The target was a GspS/AspS family pilotin from Vibrio: MPQDLGALTLVGAKSKANIVTLVLVKKKTVDMDRLVARVTVSFCENIEIRPLLEYGISYRIFTLGKNDKVENINVVSLAKCSS

The starting design was a 65-residue minibinder: MSSEDLARFLERFREVIRRFRSGGSKEAISAIFGDDDDDDDFVEFFLLLLELTEERLEKIEEEAQ

Computed backbone of the complex, before any changes:
Amino acid sequence: MPQDLGALTLVGAKSKANIVTLVLVKKKTVDMDRLVARVTVSFCENIEIRPLLEYGISYRIFTLGKNDKVENINVVSLAKCSS
Amino acid sequence: MSSEDLARFLERFREVIRRFRSGGSKEAISAIFGDDDDDDDFVEFFLLLLELTEERLEKIEEEAQ
Repeated sequence: MPQDLGALTLVGAKSKANIVTLVLVKKKTVDMDRLVARVTVSFCENIEIRPLLEYGISYRIFTLGKNDKVENINVVSLAKCSS
Repeated sequence: MSSEDLARFLERFREVIRRFRSGGSKEAISAIFGDDDDDDDFVEFFLLLLELTEERLEKIEEEAQ
């Protein structure tokens, strides 16, 4: 179900095994690379959250633009922590 | 991971979500950007990821029973 997050709208989410996949639509200009980089730092450096990545949870984030074209693909995972 | 290990991990993870909902992310907002829209997007997106993860872990736990 769609969830409004301000500049983004969640239009799809699915999880299988340890991968959480999100499909987002931009409502305003959003720098998804910067946003995901900030989230990644938080996941990697927070002692209470990092265990999610160490358990094997990862995130694939697809951001759609006009005409339902994928404009961004971003990943949050333990590999992104430079481990 | 055993179903008991998963249940313990999920309980800790719920506590983490509880803390963030009660205002645990505000330091990042105030330290750099104040009331910038990017900070709001960060908090909302961050919480979204945690909530979807909780839902996934709950389903894994149910399937293990």

The site was a largely hydrophobic surface formed by the target's helices (Leu35, Val39, Phe43) and strands (Leu22, Leu24, Tyr59, Ile61). The binder laid its third helix along it, while its first helix covered target Glu48, Pro51 and Leu52. All structures here were modeled, so every effect on binding is a prediction rather than a measurement.

## Design 1: Ile32→Leu

Ile32, in the binder's second helix, had no steady contact with the target. With leucine the design ranked higher and became the working design. Leu32 only grazed target Asn46, but binder Asp36 gained a salt bridge to target Arg34, so the benefit may have been indirect.

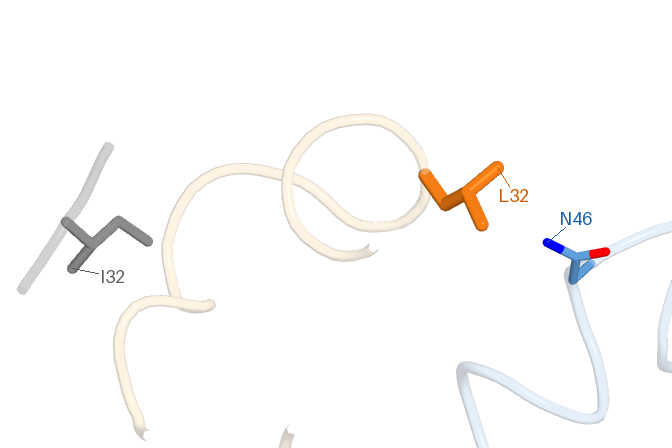
Ile32→Leu beside target Asn46, with the old side chain gray, the new one orange and the target blue. Dashes in these pictures mark polar contacts in a single prediction; a bond that most other predictions lack is treated as absent in the text.

## Design 2: Phe9→Thr + Leu49→Arg

Phe9, in the first helix, rested on target Pro51 and Leu52; Leu49, in the third, met target Leu22, Phe43 and Tyr59. Predicted affinity decreased sharply, and the pair was dropped. No reliable pose emerged. Losing an aromatic ring or burying a charge could each explain this.

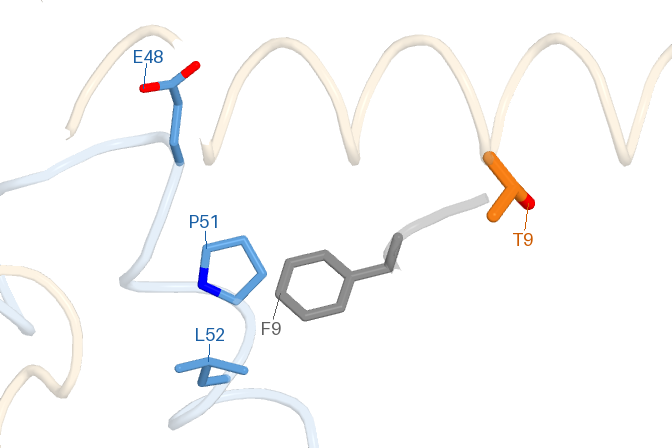
Phe9→Thr laid onto the earlier pose, near target Glu48, Pro51 and Leu52.

## Design 3: Glu44→Lys + Leu52→Val

On the third helix, Glu44 lay against target Leu5, and binder Leu52 against target Ala13 and Leu22. The ranking hardly moved, and neither swap was kept. Lys44 still met target Leu5, while Val52 touched target Val20 and Leu22. The contact at 44 seemed indifferent to charge.

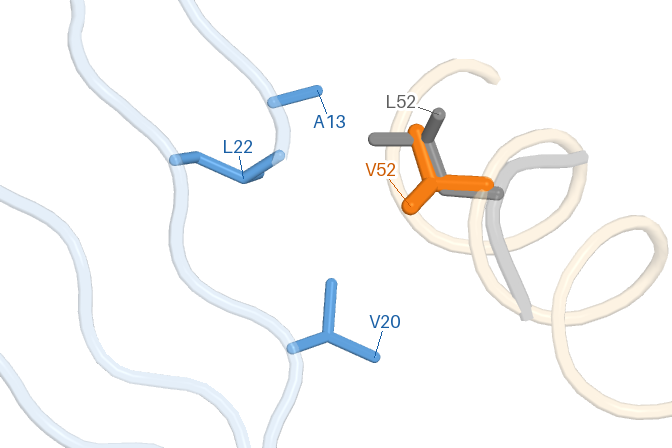
Leu52→Val among target Ala13, Val20 and Leu22.

## Design 4: Leu32→Met + Asp36→Asn + Glu44→Asp

Leu32 brushed target Asn46, loop residue Asp36 paired with target Arg34, and Glu44 touched target Leu5. The predicted effect was neutral, so the working design stood. Met32 and Asp44 preserved their contacts, but uncharged Asn36 lost the salt bridge, suggesting that it contributed little.

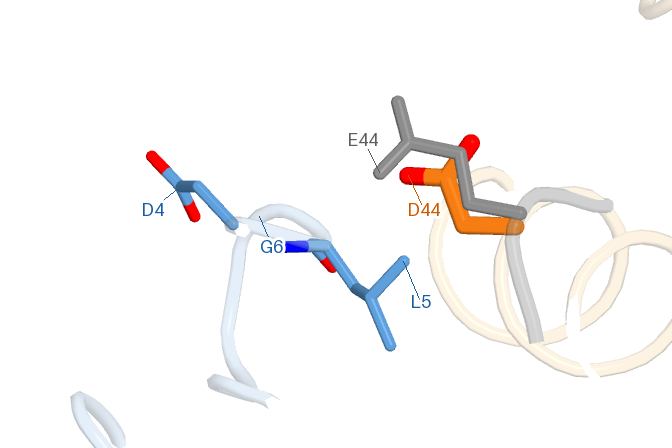
Glu44→Asp beside target Asp4, Leu5 and Gly6.

## Design 5: Glu44→Arg + Leu48→Asp

Glu44 shared target Leu5 with Leu48, one turn along the helix, which also reached target Leu10 and Leu22. A large predicted loss followed, and both swaps were discarded. The binder could not be confidently placed. Since position 44 had tolerated lysine, a carboxylate among the target's leucines was the likelier cause.

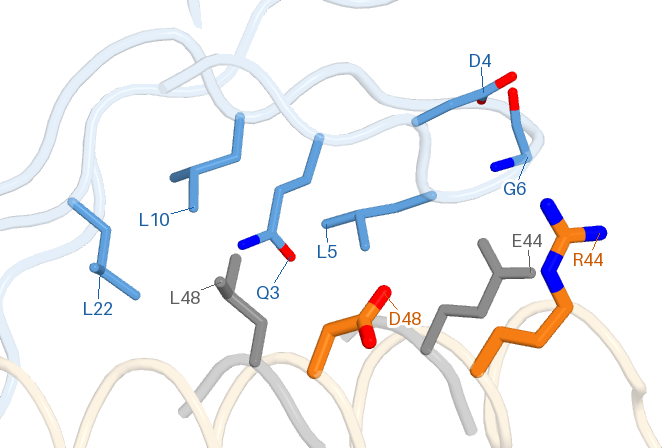
Glu44→Arg + Leu48→Asp near target Leu5, Leu10 and Leu22.

## Design 6: Leu48→Phe + Leu49→Ala

These neighbors both touched target Leu22, with Leu48 extending to target Leu5 and Leu10, and Leu49 to target Phe43 and Tyr59. The design ranked far lower and was set aside. Its pose was uncertain. The ring may have crowded position 48, or alanine may have left a cavity at 49.

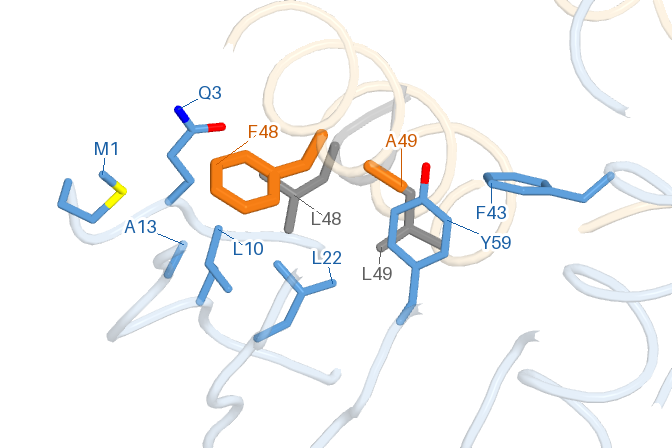
Leu48→Phe + Leu49→Ala with target Leu10, Leu22, Phe43 and Tyr59.

## Design 7: Phe42→Gln + Leu48→Pro

Phe42, early in the third helix, covered target Leu35, Arg38 and Val39; Leu48 faced target Leu5, Leu10 and Leu22. The predicted effect was strongly negative, and neither swap survived. No dependable complex formed in the model. Glutamine gave up hydrophobic surface, and proline probably disturbed the helix.

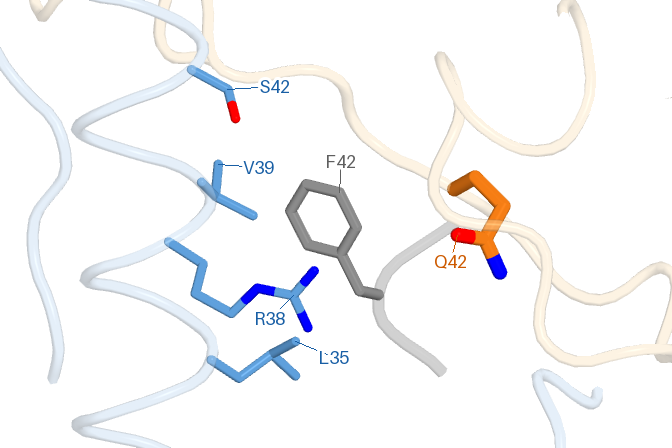
Phe42→Gln laid onto the earlier pose, by target Leu35, Arg38, Val39 and Ser42.

## Design 8: Leu48→Val + Ile60→Met

Leu48 contacted target Leu5, Leu10 and Leu22, while Ile60, late in the third helix, skimmed target Ala17 and Asn18. Predicted affinity increased, and both swaps were carried forward.

Val48 retained only target Leu5, and Met60 added a light touch on target Ile57. Binder Phe46 and Leu49 both gained target Val39, although some contacts elsewhere, including the Asp36 salt bridge, disappeared. The helix may have settled differently, but neither swap could be credited alone.

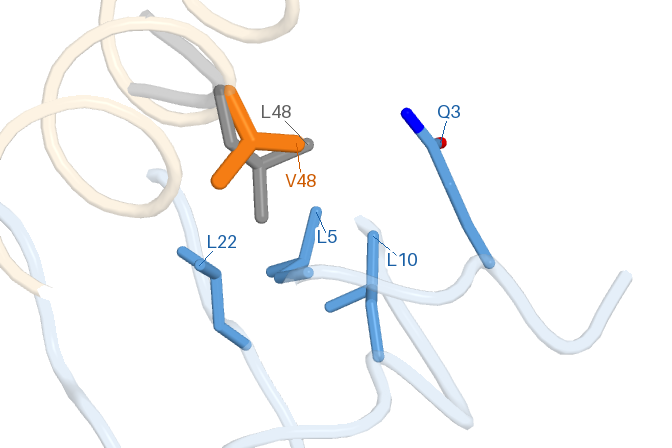
Leu48→Val near target Gln3, Leu5, Leu10 and Leu22.

## Design 9: Leu49→Met

Leu49 now sat among target Leu22, Val39, Phe43 and Tyr59. Methionine ranked about the same and was not adopted. It traded target Leu22 for Ile61, consistent with a flexible nonpolar chain filling the same space comparably.

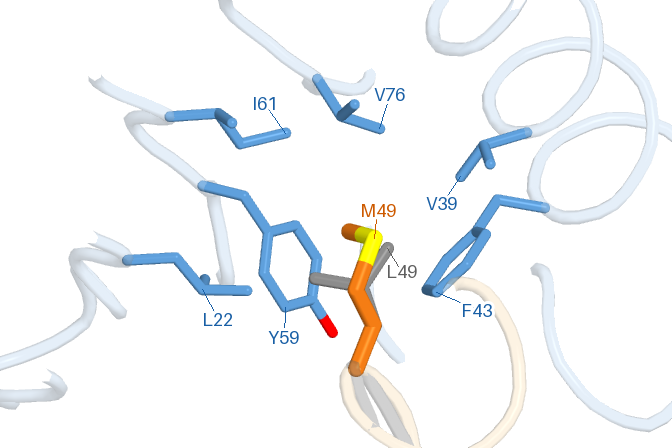
Leu49→Met among target Leu22, Val39, Phe43, Tyr59 and Ile61.

## Design 10: Val48→Tyr + Arg56→Asn

Val48 touched target Leu5. Farther along the helix, Arg56 lay across target Ser15, Lys16 and Ala17, hydrogen bonding to the Ala17 backbone. The pair brought a large predicted loss and was rejected. No trustworthy pose remained. Asparagine was probably too short to reach that backbone, and tyrosine may have been too bulky.

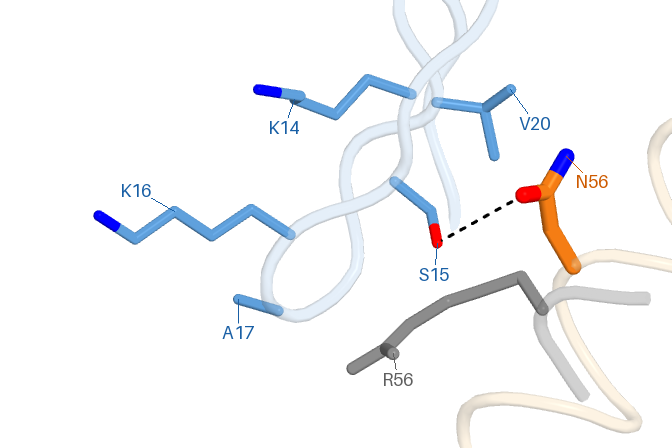
Arg56→Asn beside target Ser15, Lys16 and Ala17.

## Design 11: Phe42→Trp + Met60→Ser

Phe42 pressed against target Leu35, Arg38 and Val39, while Met60 lightly met target Ala17, Asn18 and Ile57. Predicted affinity decreased steeply, leaving the working design in place. The binding mode was unresolved. Tryptophan may have overfilled its site, though the loss of methionine could also have mattered.

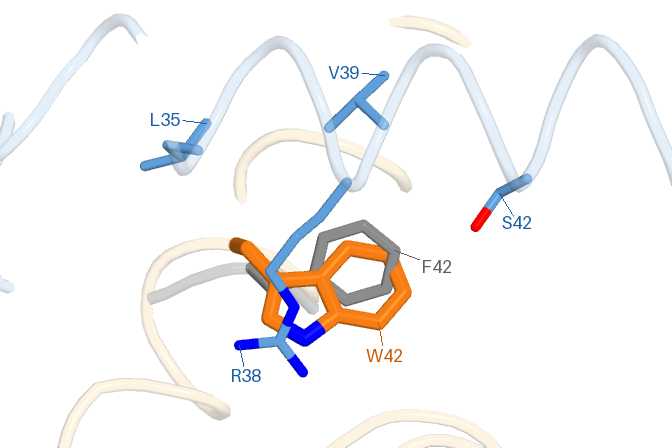
Phe42→Trp with target Leu35, Arg38, Val39 and Ser42.

## Design 12: Phe33→Leu

Phe33, in the second helix, leaned on target Arg38. Predicted affinity was essentially unchanged, and the swap was not kept. Leu33 met target Ser42 instead, and binder Asp35 formed a salt bridge with target Arg38. An aromatic ring seemed dispensable here.

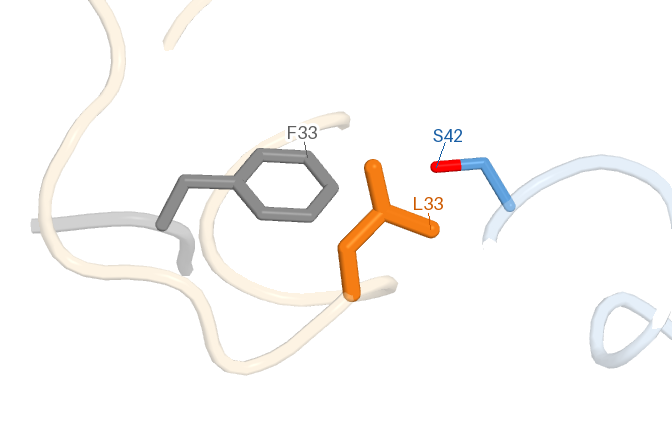
Phe33→Leu beside target Ser42, with the old binder laid onto the new pose.

## Design 13: Phe33→Leu + Glu44→Ser + Leu49→Met

Phe33 touched target Arg38, Glu44 target Leu5, and Leu49 the pocket around target Phe43. The predicted effect was positive, and all three swaps entered the working design.

Leu33 moved to target Ser42, Ser44 kept target Leu5, and Met49 again exchanged target Leu22 for Ile61. The swaps at 33 and 49 had each been neutral alone, which pointed to serine or to the combination; the contacts did not settle which.

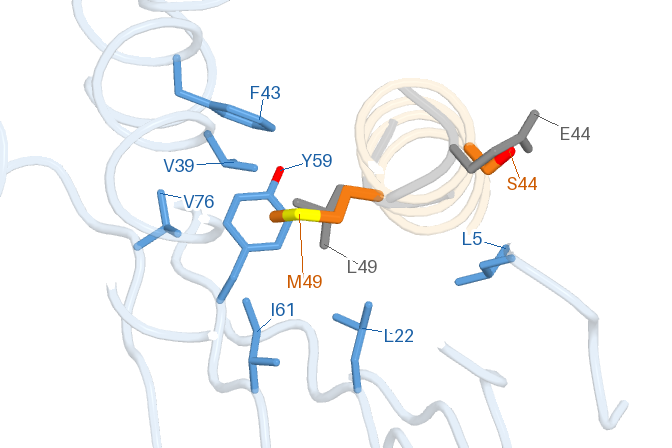
Glu44→Ser + Leu49→Met with target Leu5, Val39, Phe43, Tyr59 and Ile61.

## Design 14: Phe45→Tyr + Thr53→Leu

In the third helix, Phe45 nestled among target Leu24, Leu35, Val39 and Ile61. Thr53 touched target Leu52 and hydrogen bonded to target Tyr59. This design ranked far lower and was dropped. It lacked a credible pose, perhaps because tyrosine brought a hydroxyl into a nonpolar pocket, or because leucine removed the hydrogen bond.

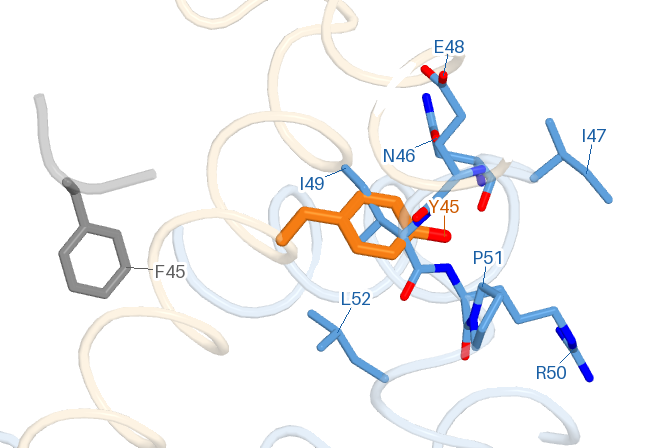
Phe45→Tyr laid onto the earlier pose, with target residues Asn46 through Leu52 drawn.

## Design 15: Phe45→Tyr + Met49→Phe + Leu52→Arg

Phe45 and Met49 shared target Val39 and Ile61, and binder Leu52 lay on target Ala13 and Leu22. The predicted loss was large, and nothing was retained. The binder found no convincing placement. A hydroxyl, a rigid ring and a charge had entered the hydrophobic face together, and any could have been responsible.

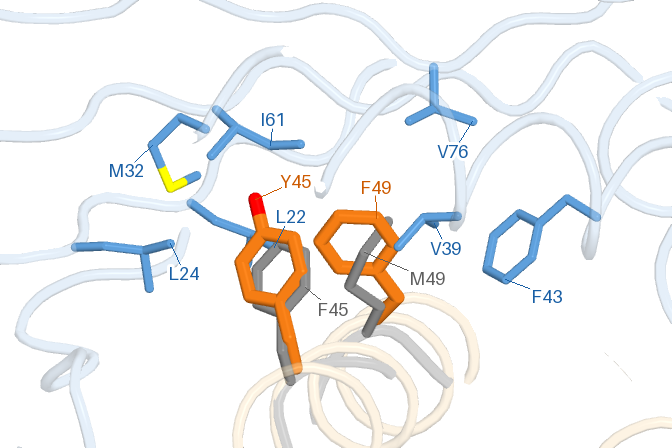
Phe45→Tyr + Met49→Phe near target Leu22, Leu24, Val39, Phe43 and Ile61.

## Design 16: Ile17→Met + Phe20→Ile

Neither of these first-helix residues steadily touched the target in the working design. Predicted affinity increased greatly, and both swaps were kept.

The new side chains made no steady contact either. Binder Leu32, however, now lay against target Glu48 and Ile49, and its packing against target Asn46 gave way to a backbone hydrogen bond. Repacking within the binder may have repositioned the second helix.

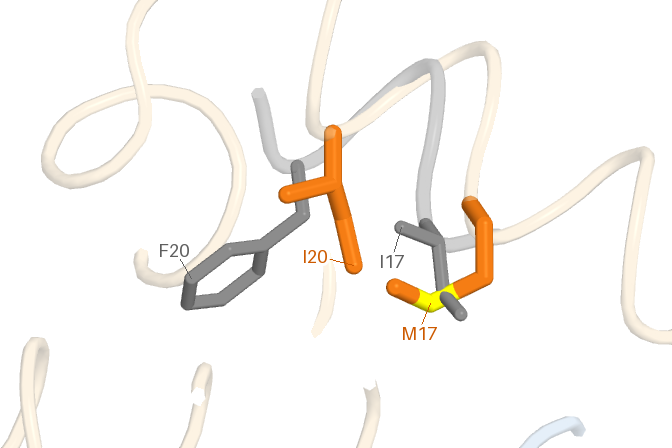
Ile17→Met + Phe20→Ile, with no target residue close enough to draw.

## Design 17: Leu6→Phe + Ala28→Gly

Leu6, in the first helix, rested on target Tyr55; Ala28, in the second, had no lasting target contact. The result was a predicted gain, and both swaps were adopted. Phe6 stayed on target Tyr55 and Gly28 remained out of contact, while binder Met49 lost target Ile61 and binder Leu57 lost target Tyr55. Ring-to-ring packing may have helped, but the contacts did not clearly explain the gain.

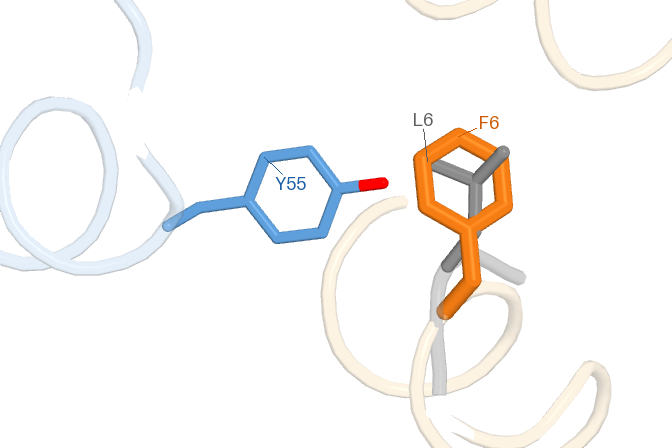
Leu6→Phe beside target Tyr55.

## The final design

Design 17 was the best overall and ranked far higher than the start: MSSEDFARFLERFREVMRRIRSGGSKEGISALLGDDDDDDDFVSFFLVMLELTEERLEKMEEEAQ

It carried Leu6→Phe + Ile17→Met + Phe20→Ile + Ala28→Gly + Ile32→Leu + Phe33→Leu + Glu44→Ser + Leu48→Val + Leu49→Met + Ile60→Met.

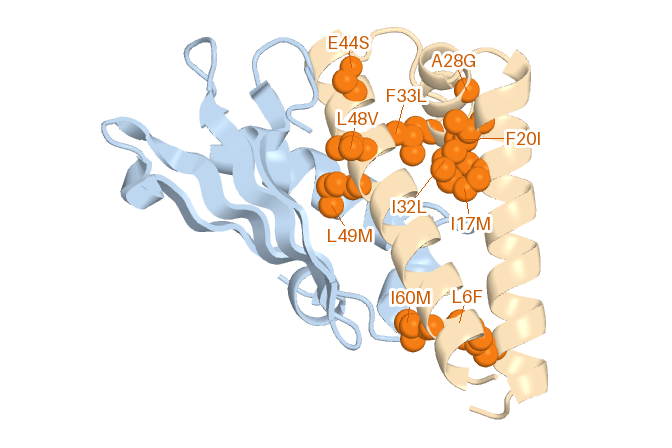
The final complex, with the target pale blue, the binder pale orange and the changed side chains as orange spheres.

## What the target wanted

The predictions favored a closely fitted hydrophobic face on the binder's third helix: phenylalanine at 42 and 45, valine or leucine at 48 and 52, and leucine or methionine at 49. Binder Thr53 and Arg56 supplied hydrogen bonds to target Tyr59 and the target's Ala17 backbone. Position 44 accepted either charge or serine.

Beside that helix, the best-ranked design placed binder Phe6, Phe9 and Phe13 over the patch of target Pro51, Leu52 and Tyr55, and binder Leu32 by target Asn46, Glu48 and Ile49. Positions off the interface mattered too, since binder Met17 and Ile20 together gave the largest predicted gain.

The predictions disfavored designs with a charge at binder positions 48, 49 or 52, a ring at 48 or 49, proline at 48 or alanine at 49. They also disfavored those replacing binder Phe9, Phe42, Phe45, Thr53 or Arg56. All of those losses involved combined swaps, so each individual warning remained an inference.